# Side-chain substitutions in a minibinder for a DUF7768 domain-containing protein

The target, a DUF7768 domain-containing protein: MKKKIFICSPYRGRVEENKKNAVSYARITAMSGDVPIVPHLYFPSFLDDNIPNERMTGIAMGLELMDICDEVYVFGFDITEGMKFELDHAKETRKPVRLYDTDFNPVNVRTIPVDERADARYKGIIRNLKVLK

The starting 80-residue minibinder: MKRSLRRLKTLIKVFREYFRNKDKDSPDFEKYFEEVEKLFENGKKEEALKIVDEAIEEFEKKGDKDLVGAFETLRLRIKR

In silico complex, binder last:
């Protein structure tokens, strides 16, 4: 059965680069036979991320979509504000999580304590999640 | 939990966390979000809308456009 995969990756900051990366994550997920759910590629087309209530509405709708997803894929080691909302929700709902770097390579949870890319913030957030092997 | 209640709770959770991170010295917004959620959960839509309008009036007076916008969004969601 196809899985619905919530794509958790940055949007704010370098928006065009972040969108390009999110498209790549979605494409690889789709071509692997699963259904990518990518709110930050969709909601900005009609919600203005620079208007706080529109940004927060978009984030909240994204969490509603996460509720129907089977897994969350987390990309990169820089956990942005938007990603923090998403990962807190994944923690609260015990949603299964998989960790990747920005090249879609799996991150081994056993090596995270010594991984130079993983700072204290990343480690603190990830330790509370239901991370799949 | 009913879908409309779950959706409202999720939106309120996101708004509360956002404003906590920006303005830790303004506890009055918290009481409004809590009361709106409680009233809506208990089926008291008109009372919830009254609390929303009170919040809008207070935060318009304080010049807080972001909180006004958040409560206006809640008003739309509750009225459906």
């Amino acid at each position: 059965m196809k899985k619905k995969i919530f794509i958790c990756s940055p949007y704010r900051g370098r928006v065009e680069e972040n969108k390009k990366n999110a498209v790549s994550y979605a494409r690889i997920t789709a071509m692997s036979g699963d259904v990518p759910i990518v709110p930050h590629l969709y909601f900005p087309s009609f919600l203005d991320d620079n208007i706080p209530n529109e940004r927060m509405t978009g984030i909240a709708m994204g969490l509603e979509l996460m509720d129907i997803c089977d897994e969350v894929y987390v990309f990169g080691f820089d956990i942005t504000e938007g990603m923090k909302f998403e990962l807190d929700h994944a923690k609260e709902t015990r949603k299964p999580v998989r960790l990747y770097d920005t090249d879609f390579n799996p991150v081994n949870v056993r090596t995270i304590p010594v991984d130079e890319r993983a700072d204290a913030r990343y480690k603190g957030i990830i330790r509370n999640l239901k991370v799949l092997k | 939990m009913k879908r409309s209640l779950r959706r409202l709770k999720t939106l309120i959770k996101v708004f509360r966390e956002y404003f906590r991170n920006k303005d830790k010295d303004s506890p009055d917004f918290e009481k409004y979000f809590e009361e709106v959620e409680k009233l809506f959960e208990n089926g008291k839509k008109e009372e919830a809308l009254k609390i929303v309008d009170e919040a809008i009036e207070e935060f318009e007076k304080k010049g807080d456009k972001d909180l006004v916008g958040a409560f206006e969004t809640l008003r739309l969601r509750i009225k459906r």

The site was mostly helical, with a nonpolar patch formed by target Met56, Ile59, Ala60, Leu63 and Phe85, bordered by polar residues such as Asn53, Glu64 and Glu92. Binder helix 1 lay across the patch, while helix 4 met target Pro52 and Asn53. All structures and effects on binding described here were computed, and none was measured.

Each mutant was built from and compared with the baseline, the best design up to that point. Residues below belong to the binder unless labelled as the target's.

## Around target Met56 and Asn53

The first mutant changed Tyr18 to Trp and Phe29 to Met. Tyr18 rested against target Pro52 and Met56, while Phe29, in helix 2, had no consistent contact. The pair matched the baseline in silico and was not kept. Trp18 preserved those contacts and reached target Phe85, suggesting room for a larger ring.

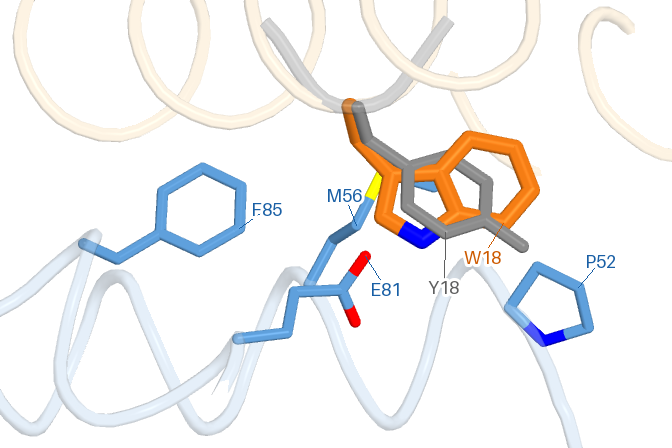
Tyr18 to Trp near target Pro52, Met56, Glu81 and Phe85, with the old side chain gray, the new one orange and target residues blue. Here and below, any dashes link polar atoms that lie close in one sampled model; the text counts only contacts that most of the models share.

Gly69, whose backbone hydrogen-bonded to target Asn53, was changed to Asn. Predicted binding held level, and the glycine stayed. Asn69 leaned against target Asn53 without that bond, apparently an even trade.

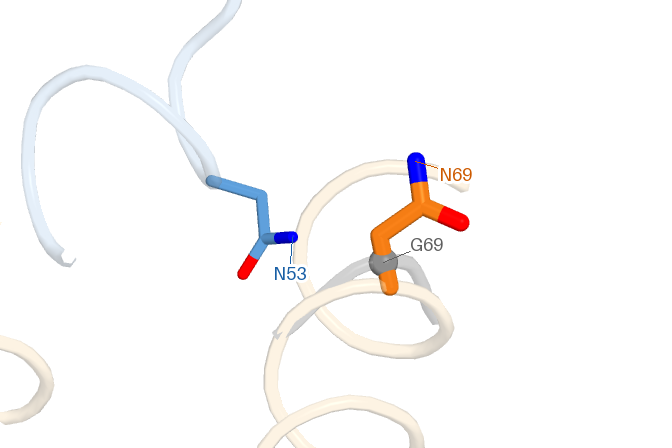
Gly69 to Asn beside target Asn53.

Next came Leu11 to Val, Lys13 to Tyr and Ala70 to Glu. Leu11 touched target Ala60, Lys13 formed a hydrogen bond to target His89 and a salt bridge with target Glu92, and Ala70 grazed target Asn53. This mutant underperformed by a wide margin in silico and could not be placed reliably on the target. Reduced nonpolar bulk, the lost salt bridge or the added acid could each have been responsible.

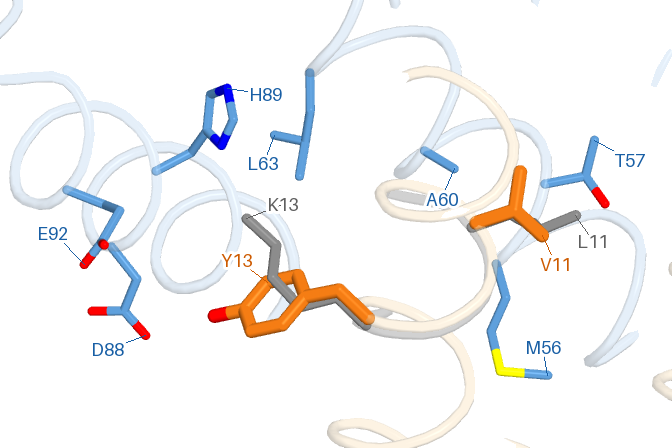
Lys13 to Tyr and Leu11 to Val, with target Ala60, His89 and Glu92.

Arg7 to Ile was paired with Thr73 to Asp. Arg7 had a salt bridge with target Glu64, and Thr73 a hydrogen bond to target Asn53. The mutant underperformed in silico, and its position on the target was uncertain. Both substitutions made the binder more negative, which may have suited this glutamate-rich site poorly.

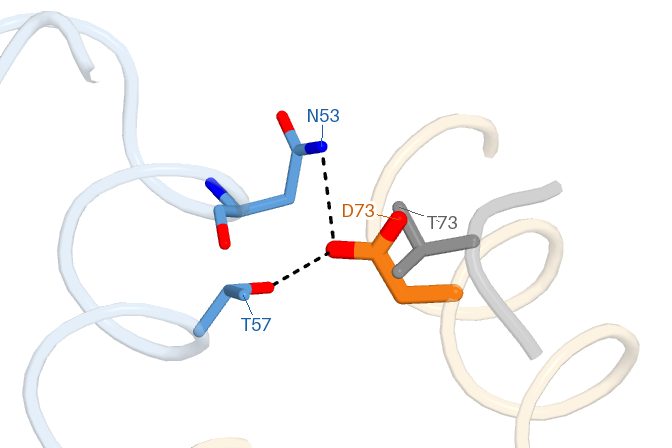
Thr73 to Asp near target Asn53 and Thr57.

Phe15, in contact with target Asn53 and Met56, became Tyr. The result was a tie in silico, so Phe15 remained. Tyr15 still met target Met56 and hydrogen-bonded to target Asn53, but Glu17 now sat near the like-charged target Asp88, possibly offsetting any benefit.

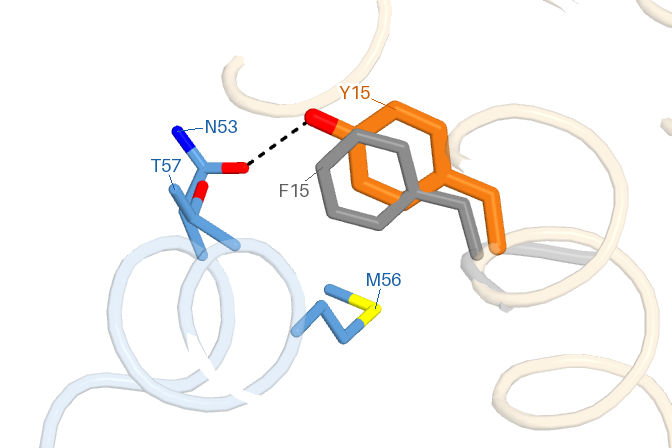
Phe15 to Tyr with target Asn53, Met56 and Thr57.

## From target Glu64 to the nonpolar patch

Another mutant combined Arg7 to Thr, at the salt bridge with target Glu64, and Ala70 to Leu, at the fringe of target Asn53. It underperformed the baseline in silico. Thr7 touched target Glu64 without a polar bond, and Leu70 pressed against target Asn53. Leaving these polar groups with only packing partners may have been the cost.

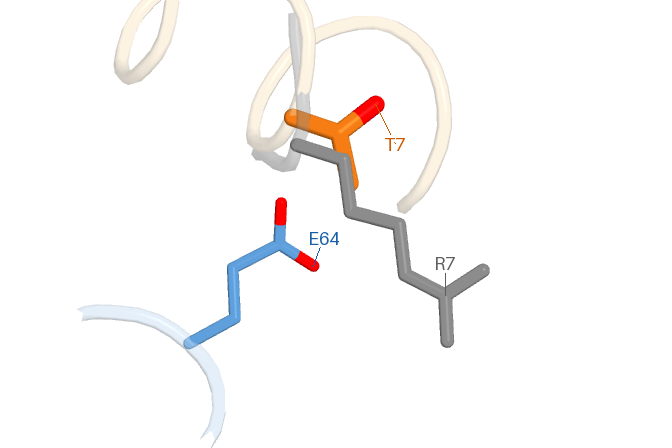
Arg7 to Thr beside target Glu64.

The same positions were varied again with Arg7 to Ser and Ala70 to Asn, alongside Lys2 to Ser in a loop with no lasting target contact. This combination outperformed the baseline in silico and replaced it. Ser7 hydrogen-bonded to target Glu64, Asn70 brushed target Asn53 and Met56, and Phe19 gained contact with target Met56. The salt bridge was evidently dispensable, perhaps because a short hydroxyl side chain could satisfy the acid without immobilizing a flexible arginine.

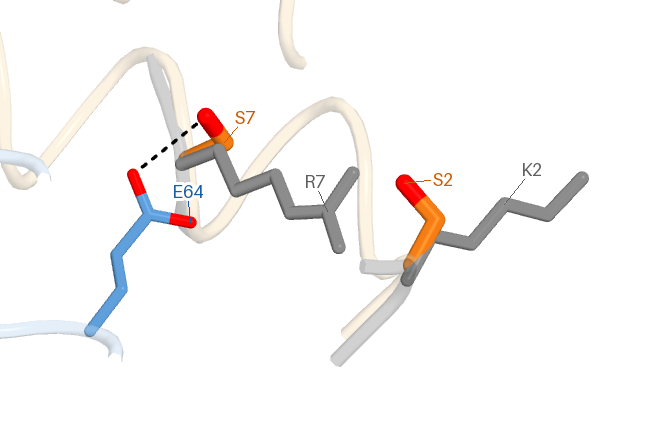
Arg7 to Ser and Lys2 to Ser, with target Glu64.

Val14 to Ala and Glu17 to Met followed. Val14 nestled among target Met56, Ile59, Ala60 and Phe85, and Glu17 lay along the same Phe85. In silico the mutant underperformed severely, with no dependable binding arrangement. Alanine may have left a cavity at the centre of the patch, though Met17 could also have been at fault.

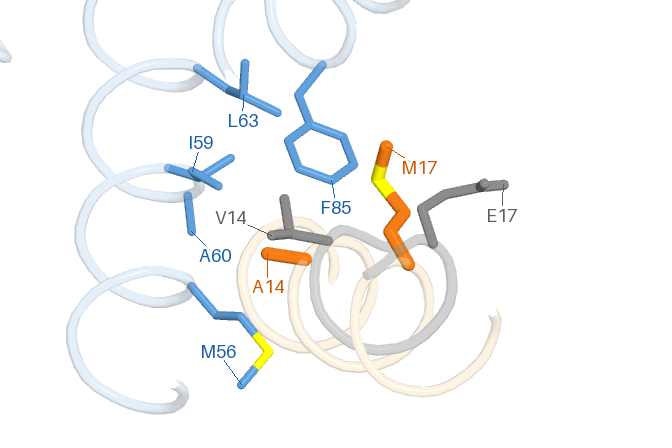
Val14 to Ala and Glu17 to Met against target Met56, Ile59, Ala60, Leu63 and Phe85.

Reverting Asn70 to Ala altered only the light contact with target Asn53 and Met56. It made no clear difference in silico, and Asn70 was retained. Ala70 just reached target Asn53, and Phe19 lost touch with target Met56. The earlier gain therefore probably came from Ser7, Ser2 or both.

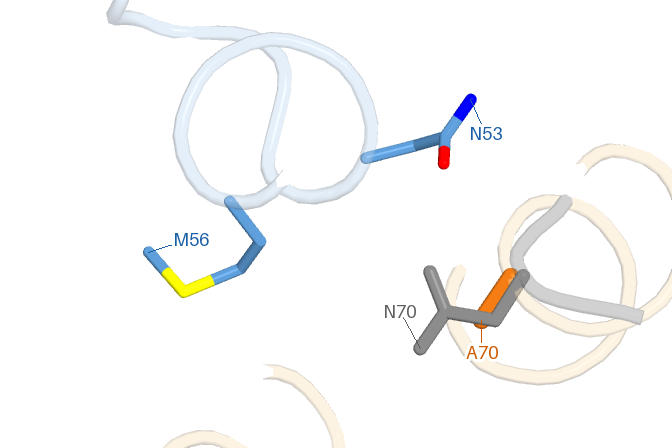
Asn70 to Ala near target Asn53 and Met56.

One mutant brought together Val14 to Arg, Tyr18 to Arg and Asn70 to Asp. Val14 occupied the patch, Tyr18 touched target Pro52, Met56 and Phe85, and Asn70 was peripheral. It underperformed heavily in silico and yielded no trustworthy complex. Long, charged side chains were probably hard to bury against this nonpolar surface.

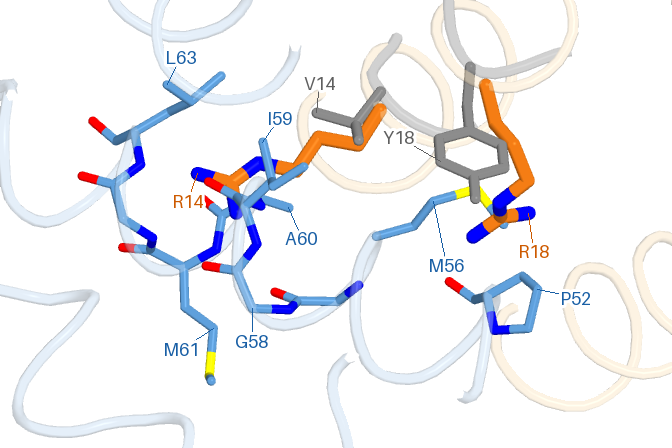
Val14 to Arg and Tyr18 to Arg, overlaid on the baseline's pose near target Pro52, Met56, Ile59 and Ala60.

## The rim and the aromatic contacts

Glu60 to Lys, in helix 3 and without steady target contact, accompanied Gly69 to Tyr, where the glycine now only skimmed target Asn53. The mutant outperformed the baseline in silico, and both substitutions were carried forward. Tyr69 spread across target Ile51, Asn53 and Glu54, hydrogen-bonding to that Glu54 and, through the backbone, to Asn53. This added surface may have helped, but so might the more positive charge from Lys60, which still made no contact.

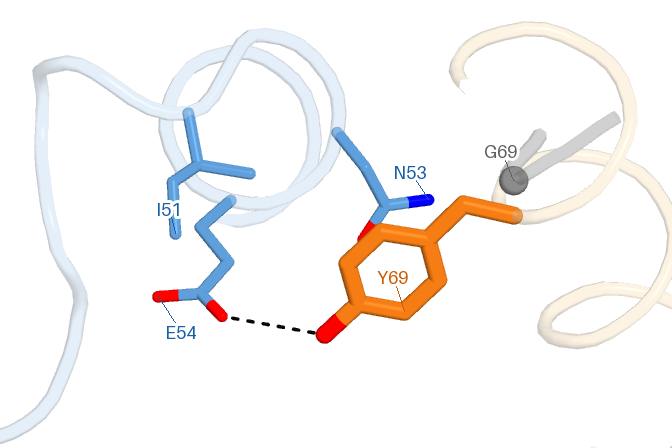
Gly69 to Tyr with target Ile51, Asn53 and Glu54.

Phe15 to Asn, Glu17 to Asn and Tyr18 to Phe were then applied together. Phe15 touched target Met56, Glu17 lay on target Phe85 near target Asp88, and Tyr18 spanned target Pro52, Met56 and Phe85. The mutant greatly underperformed in silico, leaving its placement unresolved. Short amides may have covered the patch poorly, and the loss of the tyrosine hydroxyl could have contributed.

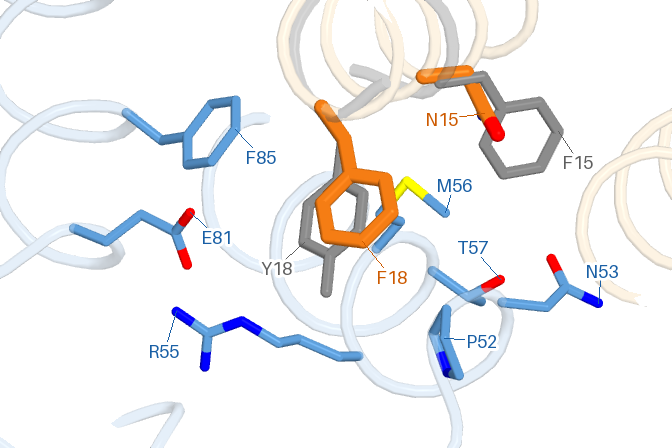
Tyr18 to Phe and Phe15 to Asn near target Pro52, Met56 and Phe85.

Lys22, by now in a salt bridge with target Glu81, was changed to His. On its own, this substitution outperformed the baseline in silico and was adopted. His22 hydrogen-bonded to the same glutamate. As at position 7, a shorter, less flexible donor may have been easier to hold against an exposed acid.

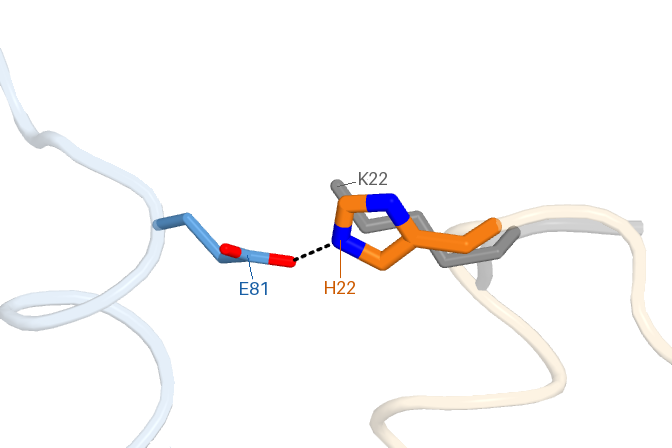
Lys22 to His beside target Glu81.

The next set was Ser7 to Asn, Tyr18 to Phe and His22 to Tyr. Ser7 and His22 hydrogen-bonded to target Glu64 and Glu81, respectively, and Tyr18 contacted target Pro52, Arg55, Met56 and Phe85. This mutant underperformed sharply in silico. Asn7 merely touched target Glu64, Tyr22 had no stable contact, and Phe18 moved from target Pro52 toward Ile59 and Glu81. The lost hydrogen bonds offered a plausible explanation, although the shifted ring may also have mattered.

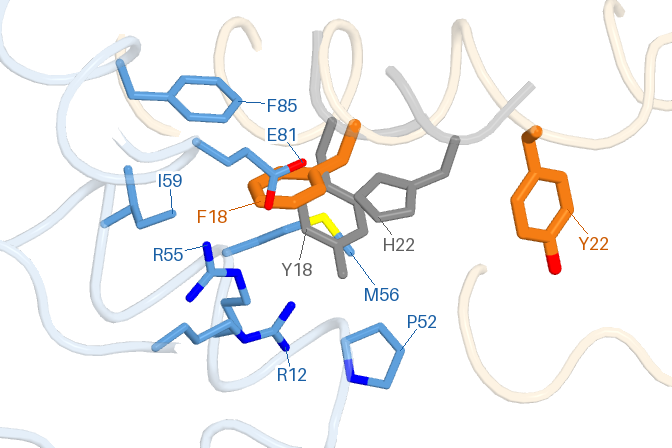
Tyr18 to Phe and His22 to Tyr, with target Pro52, Arg55, Met56, Ile59, Glu81 and Phe85.

Tyr18 to Trp returned, this time with Tyr69 to Ala. Tyr18 had the contacts just described, and Tyr69 covered target Ile51, Asn53 and Glu54. The mutant ran even with the baseline in silico, and both tyrosines stayed. Trp18 met target Pro52, Met56 and Phe85, while Ala69 engaged only target Asn53, with a backbone hydrogen bond. Unless Trp18 compensated, the broad contacts of Tyr69 were worth less than they appeared.

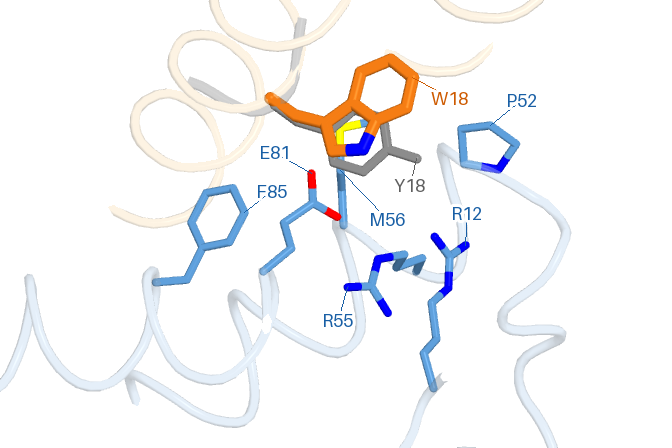
Tyr18 to Trp among target Pro52, Arg55, Met56 and Phe85.

## Beside target Thr57 and Phe85

Thr73 to Gln was combined with Arg77 to Met. Thr73 hydrogen-bonded to target Asn53, and Arg77 scarcely reached target Thr57. Outperforming in silico, this mutant became the baseline. Gln73 hydrogen-bonded to both target Asn53 and Thr57, whereas Met77 had no persistent contact. The reach of glutamine was the likelier cause, though neither substitution was tested alone.

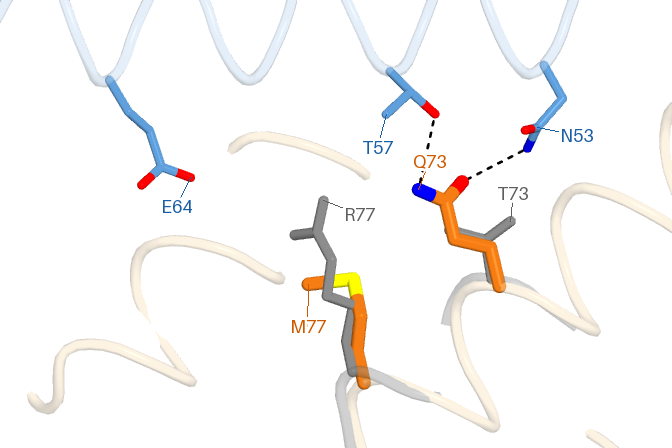
Thr73 to Gln and Arg77 to Met, with target Asn53, Thr57 and Glu64.

Glu17, lying against target Phe85, was changed to Ile. Despite placing a nonpolar group near an aromatic ring, the mutant underperformed drastically in silico and gave no reliable pose. Every mutant that replaced Glu17 had fared similarly, and its modelled contacts did not explain why.

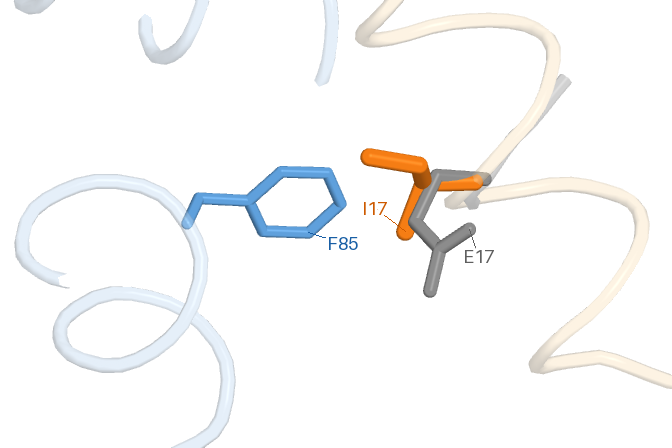
Glu17 to Ile beside target Phe85.

Tyr18 to Ile replaced the ring lying against target Pro52, Arg55 and Met56. It underperformed by a large margin in silico, with no convincing placement. Since Trp had been tolerated, this position seemed to need a broad aromatic face that a branched aliphatic side chain could not supply.

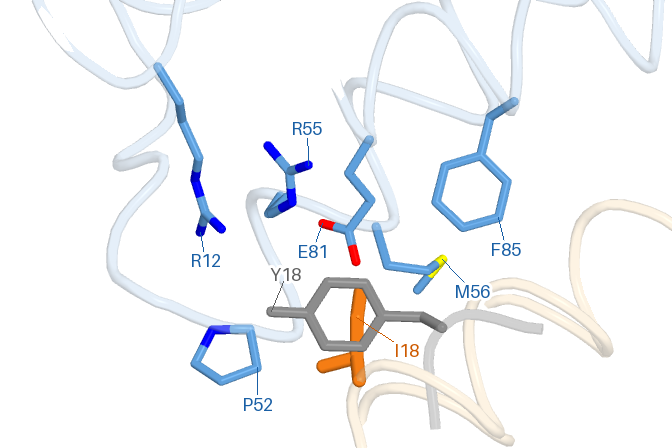
Tyr18 to Ile near target Pro52, Arg55 and Met56.

## What this target wants from a binder

The best design carried Ser2, Ser7, His22, Lys60, Tyr69, Asn70, Gln73 and Met77. It far outperformed the starting design in silico, and its interface was predicted with confidence.

Its sequence: MSRSLRSLKTLIKVFREYFRNHDKDSPDFEKYFEEVEKLFENGKKEEALKIVDEAIEEFKKKGDKDLVYNFEQLRLMIKR

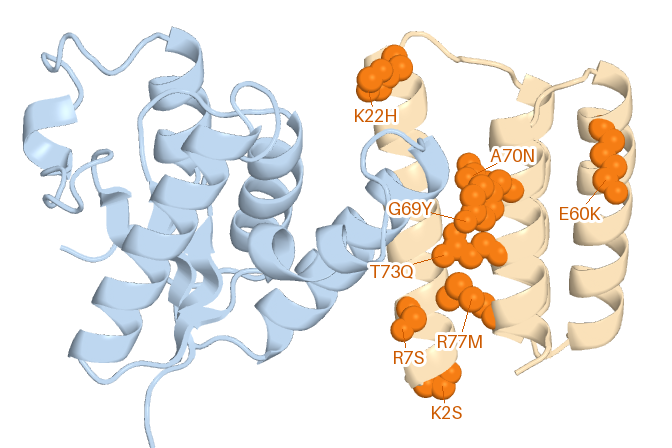
The whole final complex, with the target pale blue, the binder pale orange and side chains that differ from the start as orange spheres.

The predictions favored a helix 1 that covered the target's nonpolar patch, with compact, hydrophobic Val14 at the centre and Thr10, Leu11, Phe15 and Phe19 around it. Position 15 also accepted Tyr. Position 18 did best with Tyr or Trp, while Phe appeared there only in poorly performing combinations. Glu17 was best left against target Phe85.

At the rim, the predictions favored neutral hydrogen-bonding side chains of suitable reach: Ser7 for target Glu64, His22 for target Glu81 and Gln73 for target Asn53 and Thr57, although only His22 was tested in isolation. Asn21 also bonded to target Glu81, and Lys13 kept its salt bridge with target Glu92. Positions 69 and 70 were more forgiving.

The predictions disfavored Ile at position 17 or 18 most clearly. With less certainty, because the substitutions came in groups, they argued against shrinking or charging position 14, putting small polar or charged side chains in place of the aromatic rings of helix 1, and adding acids to the contact face of helix 4.